The target is a MaoC family dehydratase from a Dehalococcoidia bacterium, and the sequence here may be just one domain of the protein.

Target sequence: MSTTLPPLTEETAKPGTALNGYDRTITRSDIETFVGRTGEDIGSYEEGGALSVPTGMLMGLYGPLIHGTFHYEAGVHVSSDLTVTRIPRAEEPLHIGGEVLELFEKNGNKYVTFSVEVDSAAGERLARVEHTSIYALRKRST

The site combines a strand running from Val76 to Val84, a helical patch that includes Phe34, Tyr45, Thr55 and Met59, and a loop carrying Leu137 and Arg138. Against it sits a 73-residue minibinder.

Starting design: MSELILVRVVARIRLPSGREFEIKAKALIPEEQLRSHVIAFLYSLPDRKKTAKAFWTDSEGNEKEAEVELIEN

In silico complex, binder last:
């Protein structure tokens, strides 16, 4: 049994390859840290005693998904497309999953597009991100 | 409380190597999350201080555009 993740390549990450999903609960403390950095009032996310997850925090859920599945040296976030159906609440158990959608090369850089699917514990789809990153940068001439 | 808008955000970054990239984000989100989402996008970028141009369609269907900056205090 190997604890080393496979390298991200055209052979290991063919379209349709499932990513290693993970569970996440975004706590009130996590949200407090986030809004402290953005300078926002956490009260803006409270309604009826319930605290909503700022949608900007969903943009970061891709990291443990892709880095929990593959090893690669370069990582440049070049695009993300987020669709929210229902905003997750603080303390709500979530499952994060996804799959490779596309690999392509442009100007010598190699790109991967994958989905990040945010589900409730009951399996309700709450949000989906299509994330594209460079996983291998074009080498420069010396 | 739940009307979704489509927001597009674009920023340019410069890596330490001198390489430049255009970073794009698109989100279908509640309108009240617009500002915080754009700010979160800016904080996710590898260079620390930057602006972004945001484009969205408001609830009346009008296309809007703004330049957003991180302001350090």
């Amino acid at each position: 049994m190997s604890t080393t993740l496979p390298p991200l390549t055209e052979e290991t990450a063919k379209p349709g390859t499932a990513l290693n999903g993970y569970d996440r609960t975004i706590t009130r403390s996590d949200i407090e840290t986030f809004v402290g950095r953005t300078g926002e009032d956490i009260g803006s996310y409270e309604e009826g005693g319930a605290l909503s997850v700022p949608t900007g925090m969903l943009m970061g859920l891709y990291g443990p998904l892709i880095h929990g599945t593959f090893h690669y040296e370069a990582g440049v976030h070049v695009s993300s497309d987020l669709t929210v159906t229902r905003i997750p609440r603080a303390e709500e158990p979530l499952h994060i999953g996804g799959e490779v959608l596309e690999l392509f090369e442009k100007n010598g850089n190699k790109y991967v597009t994958f989905s990040v699917e945010v589900d409730s514990a009951a399996g309700e789809r709450l949000a989906r991100v299509e994330h594209t990153s460079i996983y291998a940068l074009r080498k420069r001439s010396t | 409380m739940s009307e979704l808008i489509l927001v597009r955000v674009v920023a340019r970054i410069r890596l330490p190597s001198g390489r430049e990239f255009e970073i794009k984000a698109k989100a279908l989100i509640p309108e009240e999350q617009l500002r915080s989402h754009v700010i979160a996008f800016l904080y996710s970028l590898p260079d620390r201080k930057k602006t972004a141009k945001a484009f969205w369609t408001d609830s009346e269907g009008n296309e809007k555009e703004a330049e957003v900056e991180l302001i350090e205090n």

Every structure and binding outcome here is computed, and none is measured. Each candidate adds a mutation to the reference, the best design so far, which at first is the starting design.

## Candidate 1: R19K

The binder's Arg19 rests against the target's Arg140, putting two positive charges close together. Does lysine suit this strand position better?

Result: Predicted binding is reduced, and the model no longer places the binder with confidence. Lysine probably keeps the repulsion while giving up the packing of arginine's broad, flat tip.

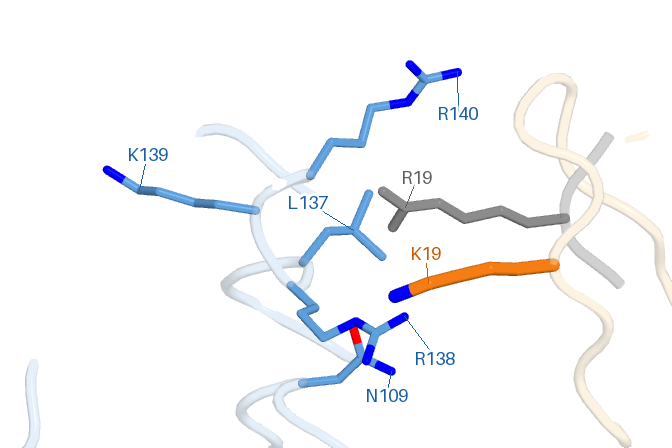
R19K near the target's Arg138, Lys139 and Arg140, with the old side chain gray, the new one orange and target residues blue. The close-ups each come from a single predicted structure, whose polar contacts are dashed; only those that persist from model to model count as bonds in the text.

## Candidate 2: S36D

Ser36, in the binder's first helix, hydrogen bonds to the target's Tyr45. What happens with aspartate there?

Result: Computed binding drops sharply, and no reliable bound arrangement emerges. The target's Glu40 is nearby, so a larger, negative side chain may be both crowded and repelled.

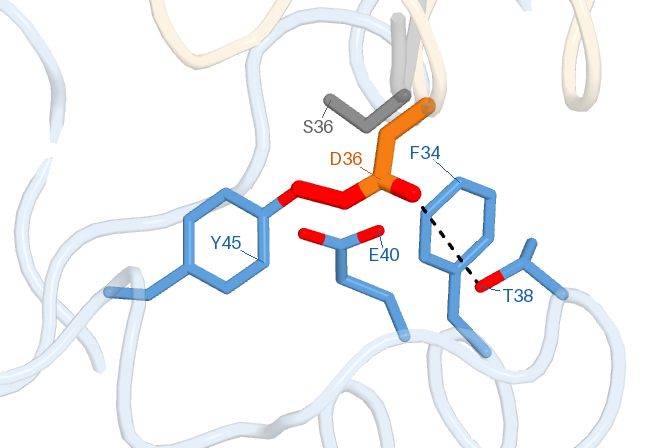
S36D with the target's Phe34, Thr38, Glu40 and Tyr45.

## Candidate 3: R19Q

What if the binder's Arg19, beside the target's Arg140, becomes a neutral glutamine?

Result: The mutation is predicted to strengthen binding, and it enters the reference. Gln19 hydrogen bonds to the target's Asn109, although the binder's Phe21 loses touch with Leu137. Taken with the lysine result, this suggests that the basic loop prefers an uncharged, polar neighbor.

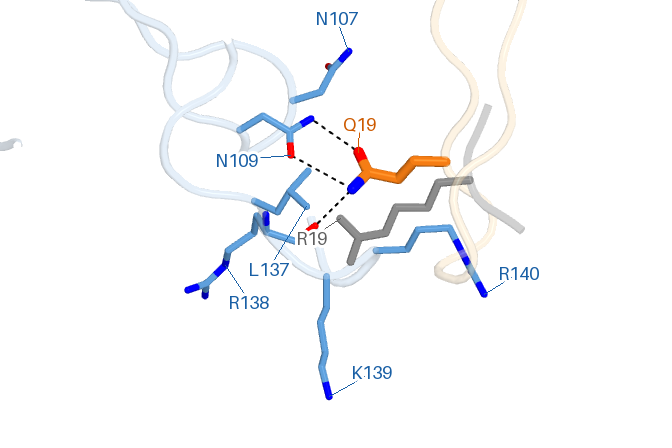
R19Q among the target's Asn109, Arg138 and Arg140.

## Candidate 4: I23P

Ile23 sits in the loop just before the binder's fourth strand and leans on the target's His77 and Val78. How does proline fare?

Result: Predicted binding is greatly improved, and I23P is carried forward. Pro23 touches only Val78, while the binder's Phe41 and Ser44 now meet His77. The compact ring may make room for the helix to settle there, and may also stiffen the loop.

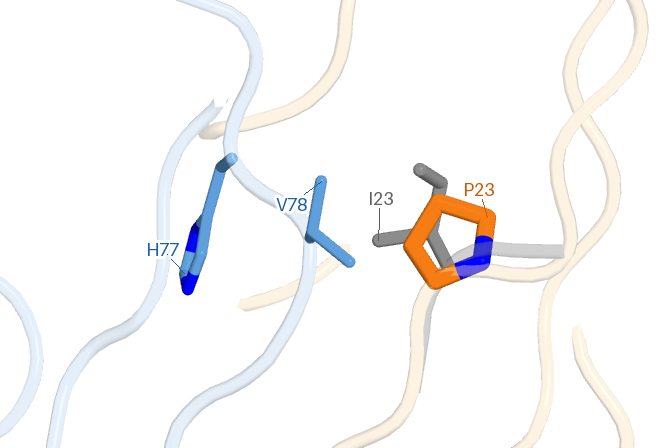
I23P beside the target's His77 and Val78.

## Candidate 5: S17N

The backbone of Ser17, in a binder loop, hydrogen bonds to the target's Arg140. What does asparagine change?

Result: This candidate is less likely to bind, by the model. Asn17 bonds to the target's Asn109 and the backbone of Arg138, and neighboring residues also find new partners. However, the binder's Phe21 leaves Ile134, Pro23 leaves Val78 and His37 leaves Gly56. The new bonds seem to come at the cost of the fit elsewhere.

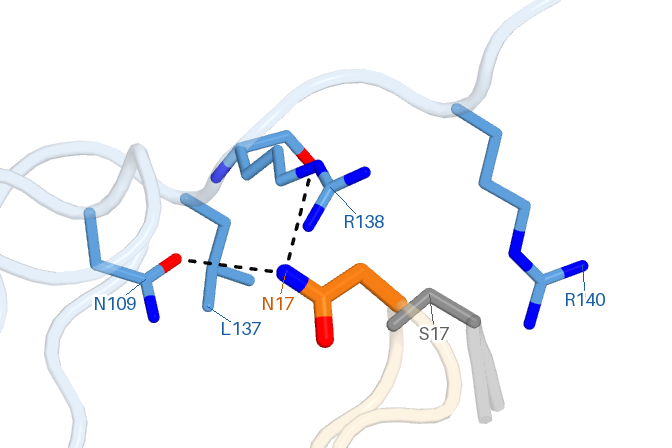
S17N with the target's Asn109, Arg138 and Arg140.

## Candidate 6: F41W

Phe41, on the binder's helix, lies against the target's Met59 and His77. Is tryptophan a good replacement?

Result: Computed binding goes down steeply. Trp41 keeps Met59 but loses His77, which suggests that the double ring is too bulky to sit as phenylalanine does.

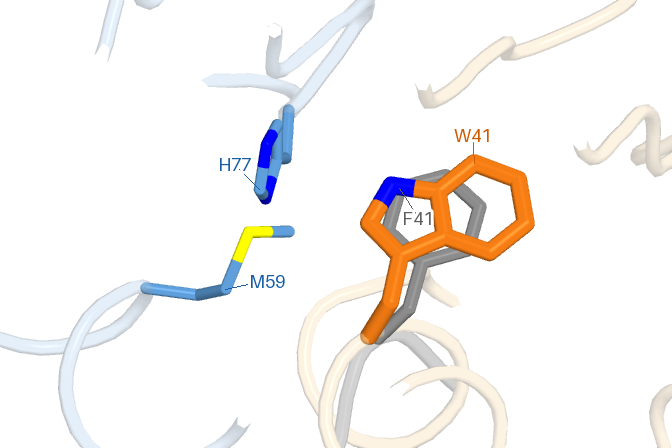
F41W next to the target's Met59 and His77.

## Candidate 7: L28D

Leu28, in the binder's fourth strand, pairs through its backbone with the target's Leu82. What does an acidic side chain do here?

Result: Predicted binding is improved, so L28D joins R19Q and I23P in the reference. The backbone pairing persists. The binder's Leu4 now reaches Val84, while Gln33 loses its packing against Pro54 and Thr55. Aspartate makes no evident contact of its own, so the reason for the gain is unclear.

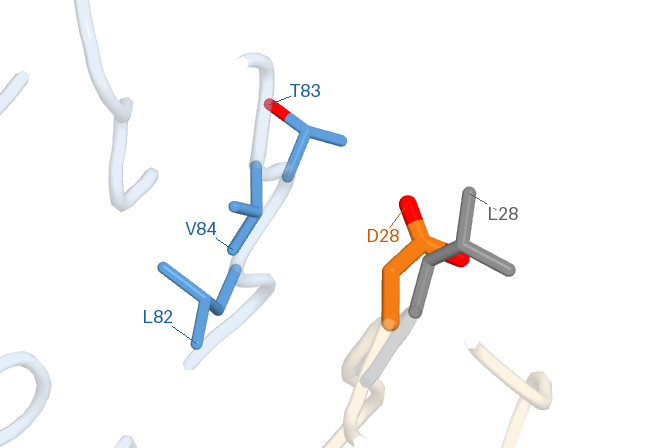
L28D alongside the target's Leu82, Thr83 and Val84.

## Candidate 8: Y43R

The binder's helical Tyr43 rests on the target's Arg37. How does a second arginine behave there?

Result: Computed binding stays about the same, and the reference stands. Arg43 still lies against Arg37, and the binder's Met1 picks up Glu47. The retained packing may compensate for the like charges.

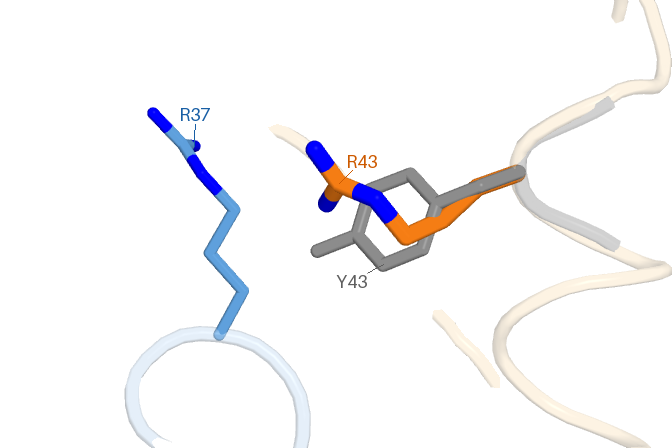
Y43R beside the target's Arg37.

## Candidate 9: K64R

Lys64, in the binder's sixth strand, has no consistent contact with the target. Does arginine make a difference?

Result: Predicted binding is essentially unchanged, and the mutation is not kept. Arg64 also finds no lasting partner, as expected for a mild swap away from the interface.

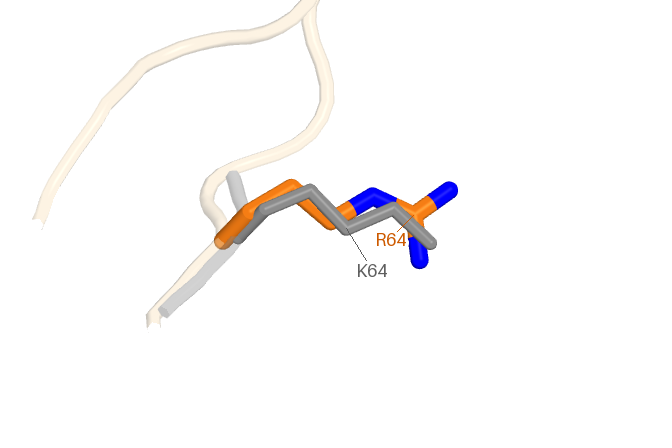
K64R, with no target residue near enough to draw.

## Candidate 10: Q33E

Gln33, in the binder's helix, touches the target's Tyr45 and hydrogen bonds to both the side chain and backbone of Thr55. Can glutamate do the same job?

Result: The model finds binding about equally likely, so Gln33 stays. Glu33 keeps those contacts and also packs against Thr55, while the binder's Leu4 loses Val84. Length and the ability to accept hydrogen bonds appear to matter more here than charge.

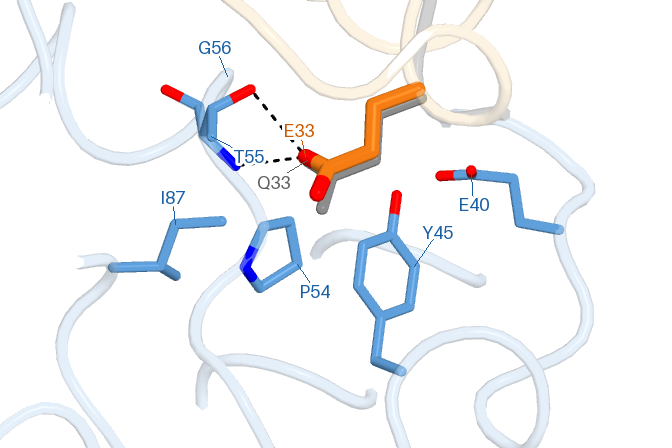
Q33E with the target's Tyr45, Pro54 and Thr55.

## Candidate 11: R35N

The binder's helical Arg35 only grazes the target's Thr38. What comes of shortening it to asparagine?

Result: Computed binding hardly moves, leaving the reference as it is. Asn35 has no regular contact with the target, so the original brush probably contributes little.

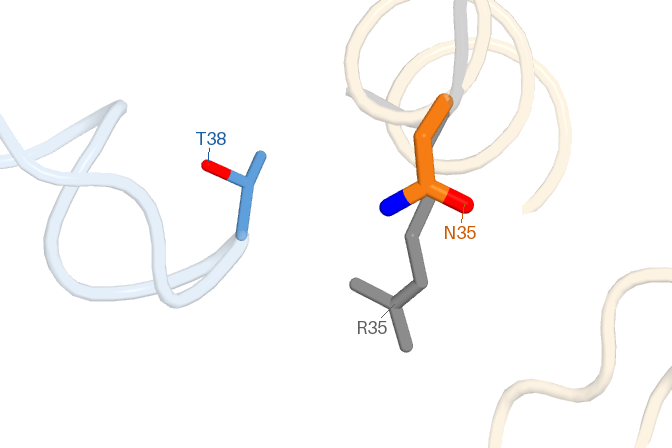
R35N near the target's Thr38.

## Candidate 12: M1L

Met1, at the binder's tip, lightly brushes the target's Glu47. Does leucine alter anything?

Result: Predicted binding holds level, and Met1 remains. The backbone of Leu1 hydrogen bonds to Glu47, but a bond at a presumably mobile chain end may be worth little.

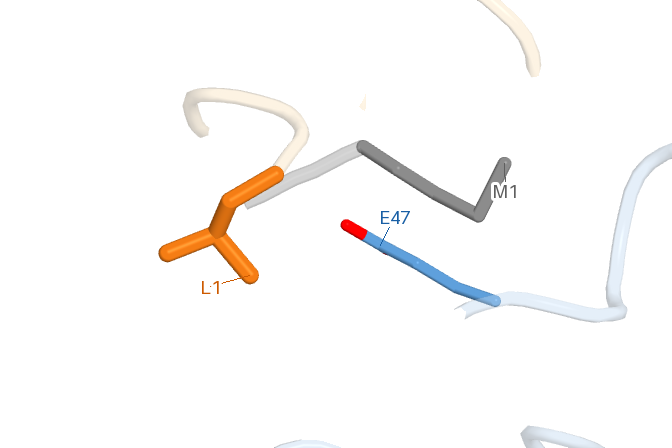
M1L near the target's Glu47, with the old binder laid onto the new pose.

## Candidate 13: A25W

Ala25, in the binder's fourth strand, makes only faint contact with the target's Ser80 and Asp81. What does tryptophan do in its place?

Result: The mutation is predicted to weaken binding. Trp25 reaches Met59, His77 and Ser80, and the binder's Asp28 gains Val84. Meanwhile, the binder's Gln19 loses Arg138, Pro23 loses Val78 and Ser36 loses Phe34. The large ring likely wedges the two surfaces out of alignment.

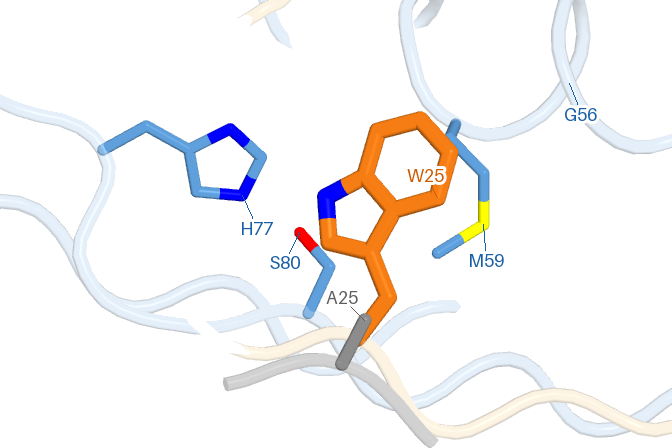
A25W among the target's Met59, His77 and Ser80.

## Candidate 14: S17G

In the present reference, the binder's Ser17 has no dependable target contact. What if glycine removes its side chain?

Result: There is no real change in computed binding, and serine stays. Gly17 just skims the target's Arg140. The side chain seems dispensable, with either small residue less disruptive than asparagine.

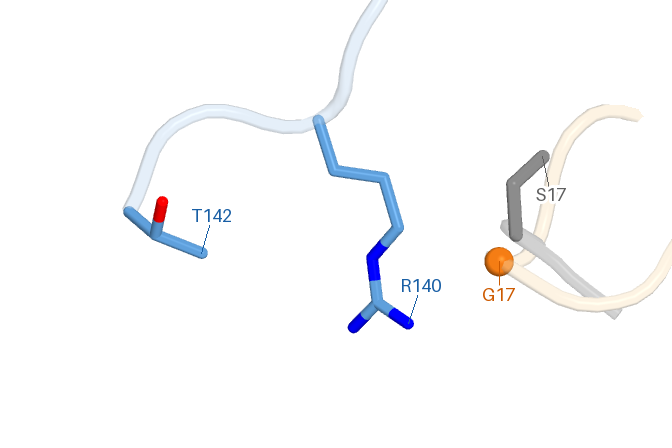
S17G near the target's Arg140 and Thr142.

## Candidate 15: F21M

Phe21, in the binder's third strand, sits against the target's Ile134. How does flexible methionine compare?

Result: Predicted binding is much the same, so the reference keeps Phe21. Met21 touches both Ile134 and Val78, and the binder's Leu15 and Pro16 gain hydrophobic contacts. Gln19 trades its bond to Arg138 for the backbone of Asn107. This patch apparently accepts a nonpolar side chain with or without a ring.

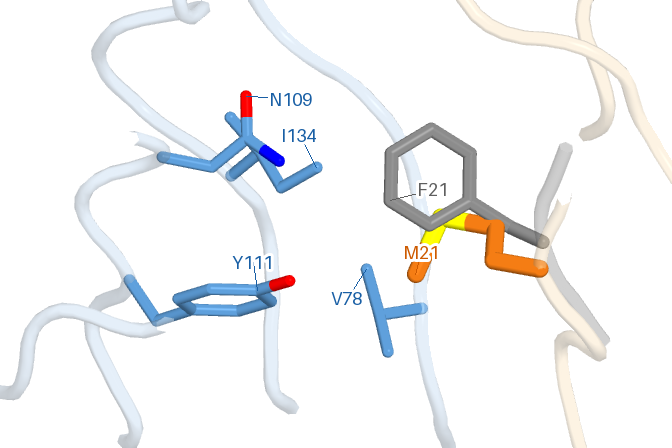
F21M with the target's Val78, Tyr111 and Ile134.

## Candidate 16: A25R

How does arginine fare in place of the binder's Ala25, which scarcely meets the target's Ser80 and Asp81?

Result: By the model, this candidate is far less likely to bind. Arg25 lies against Met59 and hydrogen bonds to Ser80. Despite some gains around the binder's Leu15 and Pro16, its Phe41 loses Met59, Pro23 loses Val78 and Gln19 again lets go of Arg138. As with tryptophan, bulk is the likely problem, perhaps made worse by a partly buried charge.

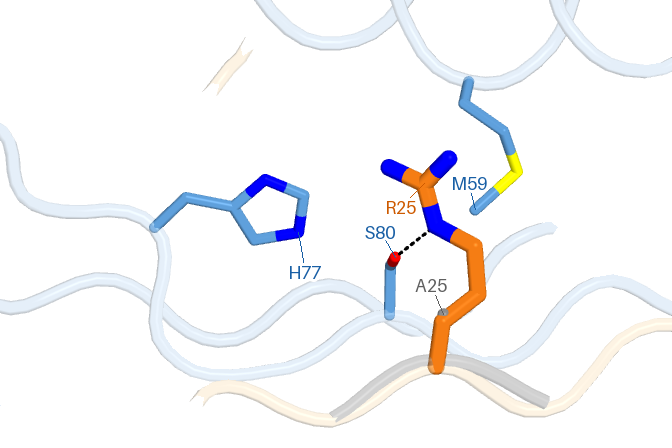
A25R among the target's Met59, His77 and Ser80.

## Candidate 17: A27L

Ala27, further along the same binder strand, nestles against the target's Leu82. What is the effect of leucine?

Result: Computed binding neither rises nor falls appreciably, and alanine stays. Leu27 only brushes Met59 and Leu82, while the binder's Gln33 regains its packing against Thr55. The extra bulk seems tolerated without giving a closer fit.

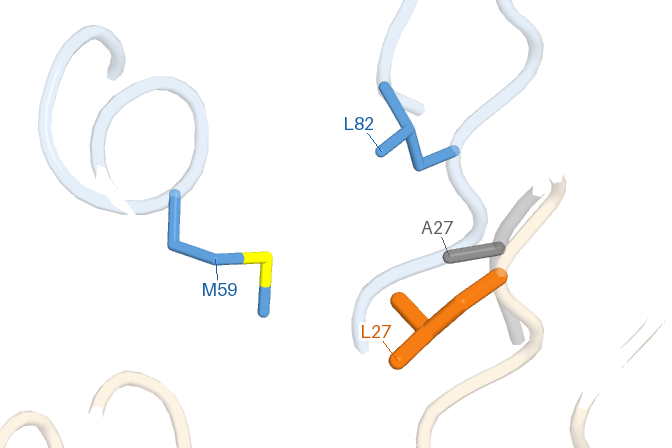
A27L beside the target's Met59 and Leu82.

## What the target wants

The best design carries R19Q/I23P/L28D. Its predicted binding is greatly improved over the start, and the model is confident in its interface.

Final design: MSELILVRVVARIRLPSGQEFEPKAKADIPEEQLRSHVIAFLYSLPDRKKTAKAFWTDSEGNEKEAEVELIEN

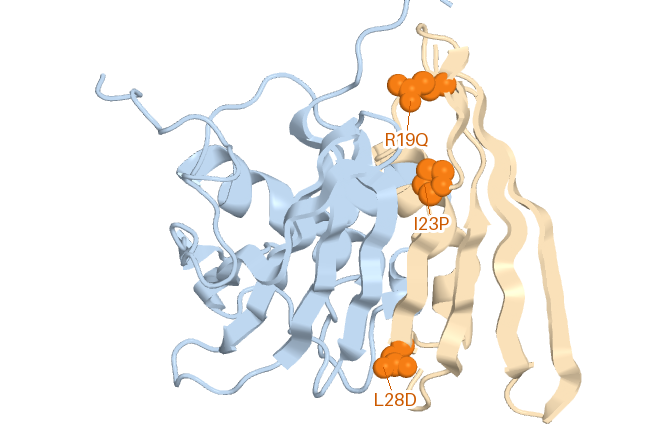
The final complex, with the target pale blue, the binder pale orange and side chains that differ from the start as orange spheres.

The predictions favor a binder that extends the target's sheet. The backbones of its Lys24, Lys26 and Asp28 pair with the target's Val78, Ser80 and Leu82. Proline is favored just before this strand at position 23, alanine at 25 and aspartate over leucine at 28, while alanine is enough at 27.

The binder's helix forms the other anchor. Glutamine or glutamate at 33 bonds to the target's Thr55, as does the binder's His37, which was never varied. A small, neutral serine at 36 suits the target's Glu40 and Tyr45, and phenylalanine at 41 spans Met59 and His77.

Toward the target's basic loop, the model prefers neutral glutamine at binder position 19, a small residue at 17 and a nonpolar one at 21 against Ile134. The swaps tried at 1, 35, 43 and 64 matter little.

The predictions argue against positive charge at 19, aspartate at 36, asparagine at 17, and extra bulk at 25 or 41. On this target, a side chain that adds contacts of its own can still lower predicted binding, apparently by disturbing the packing around it.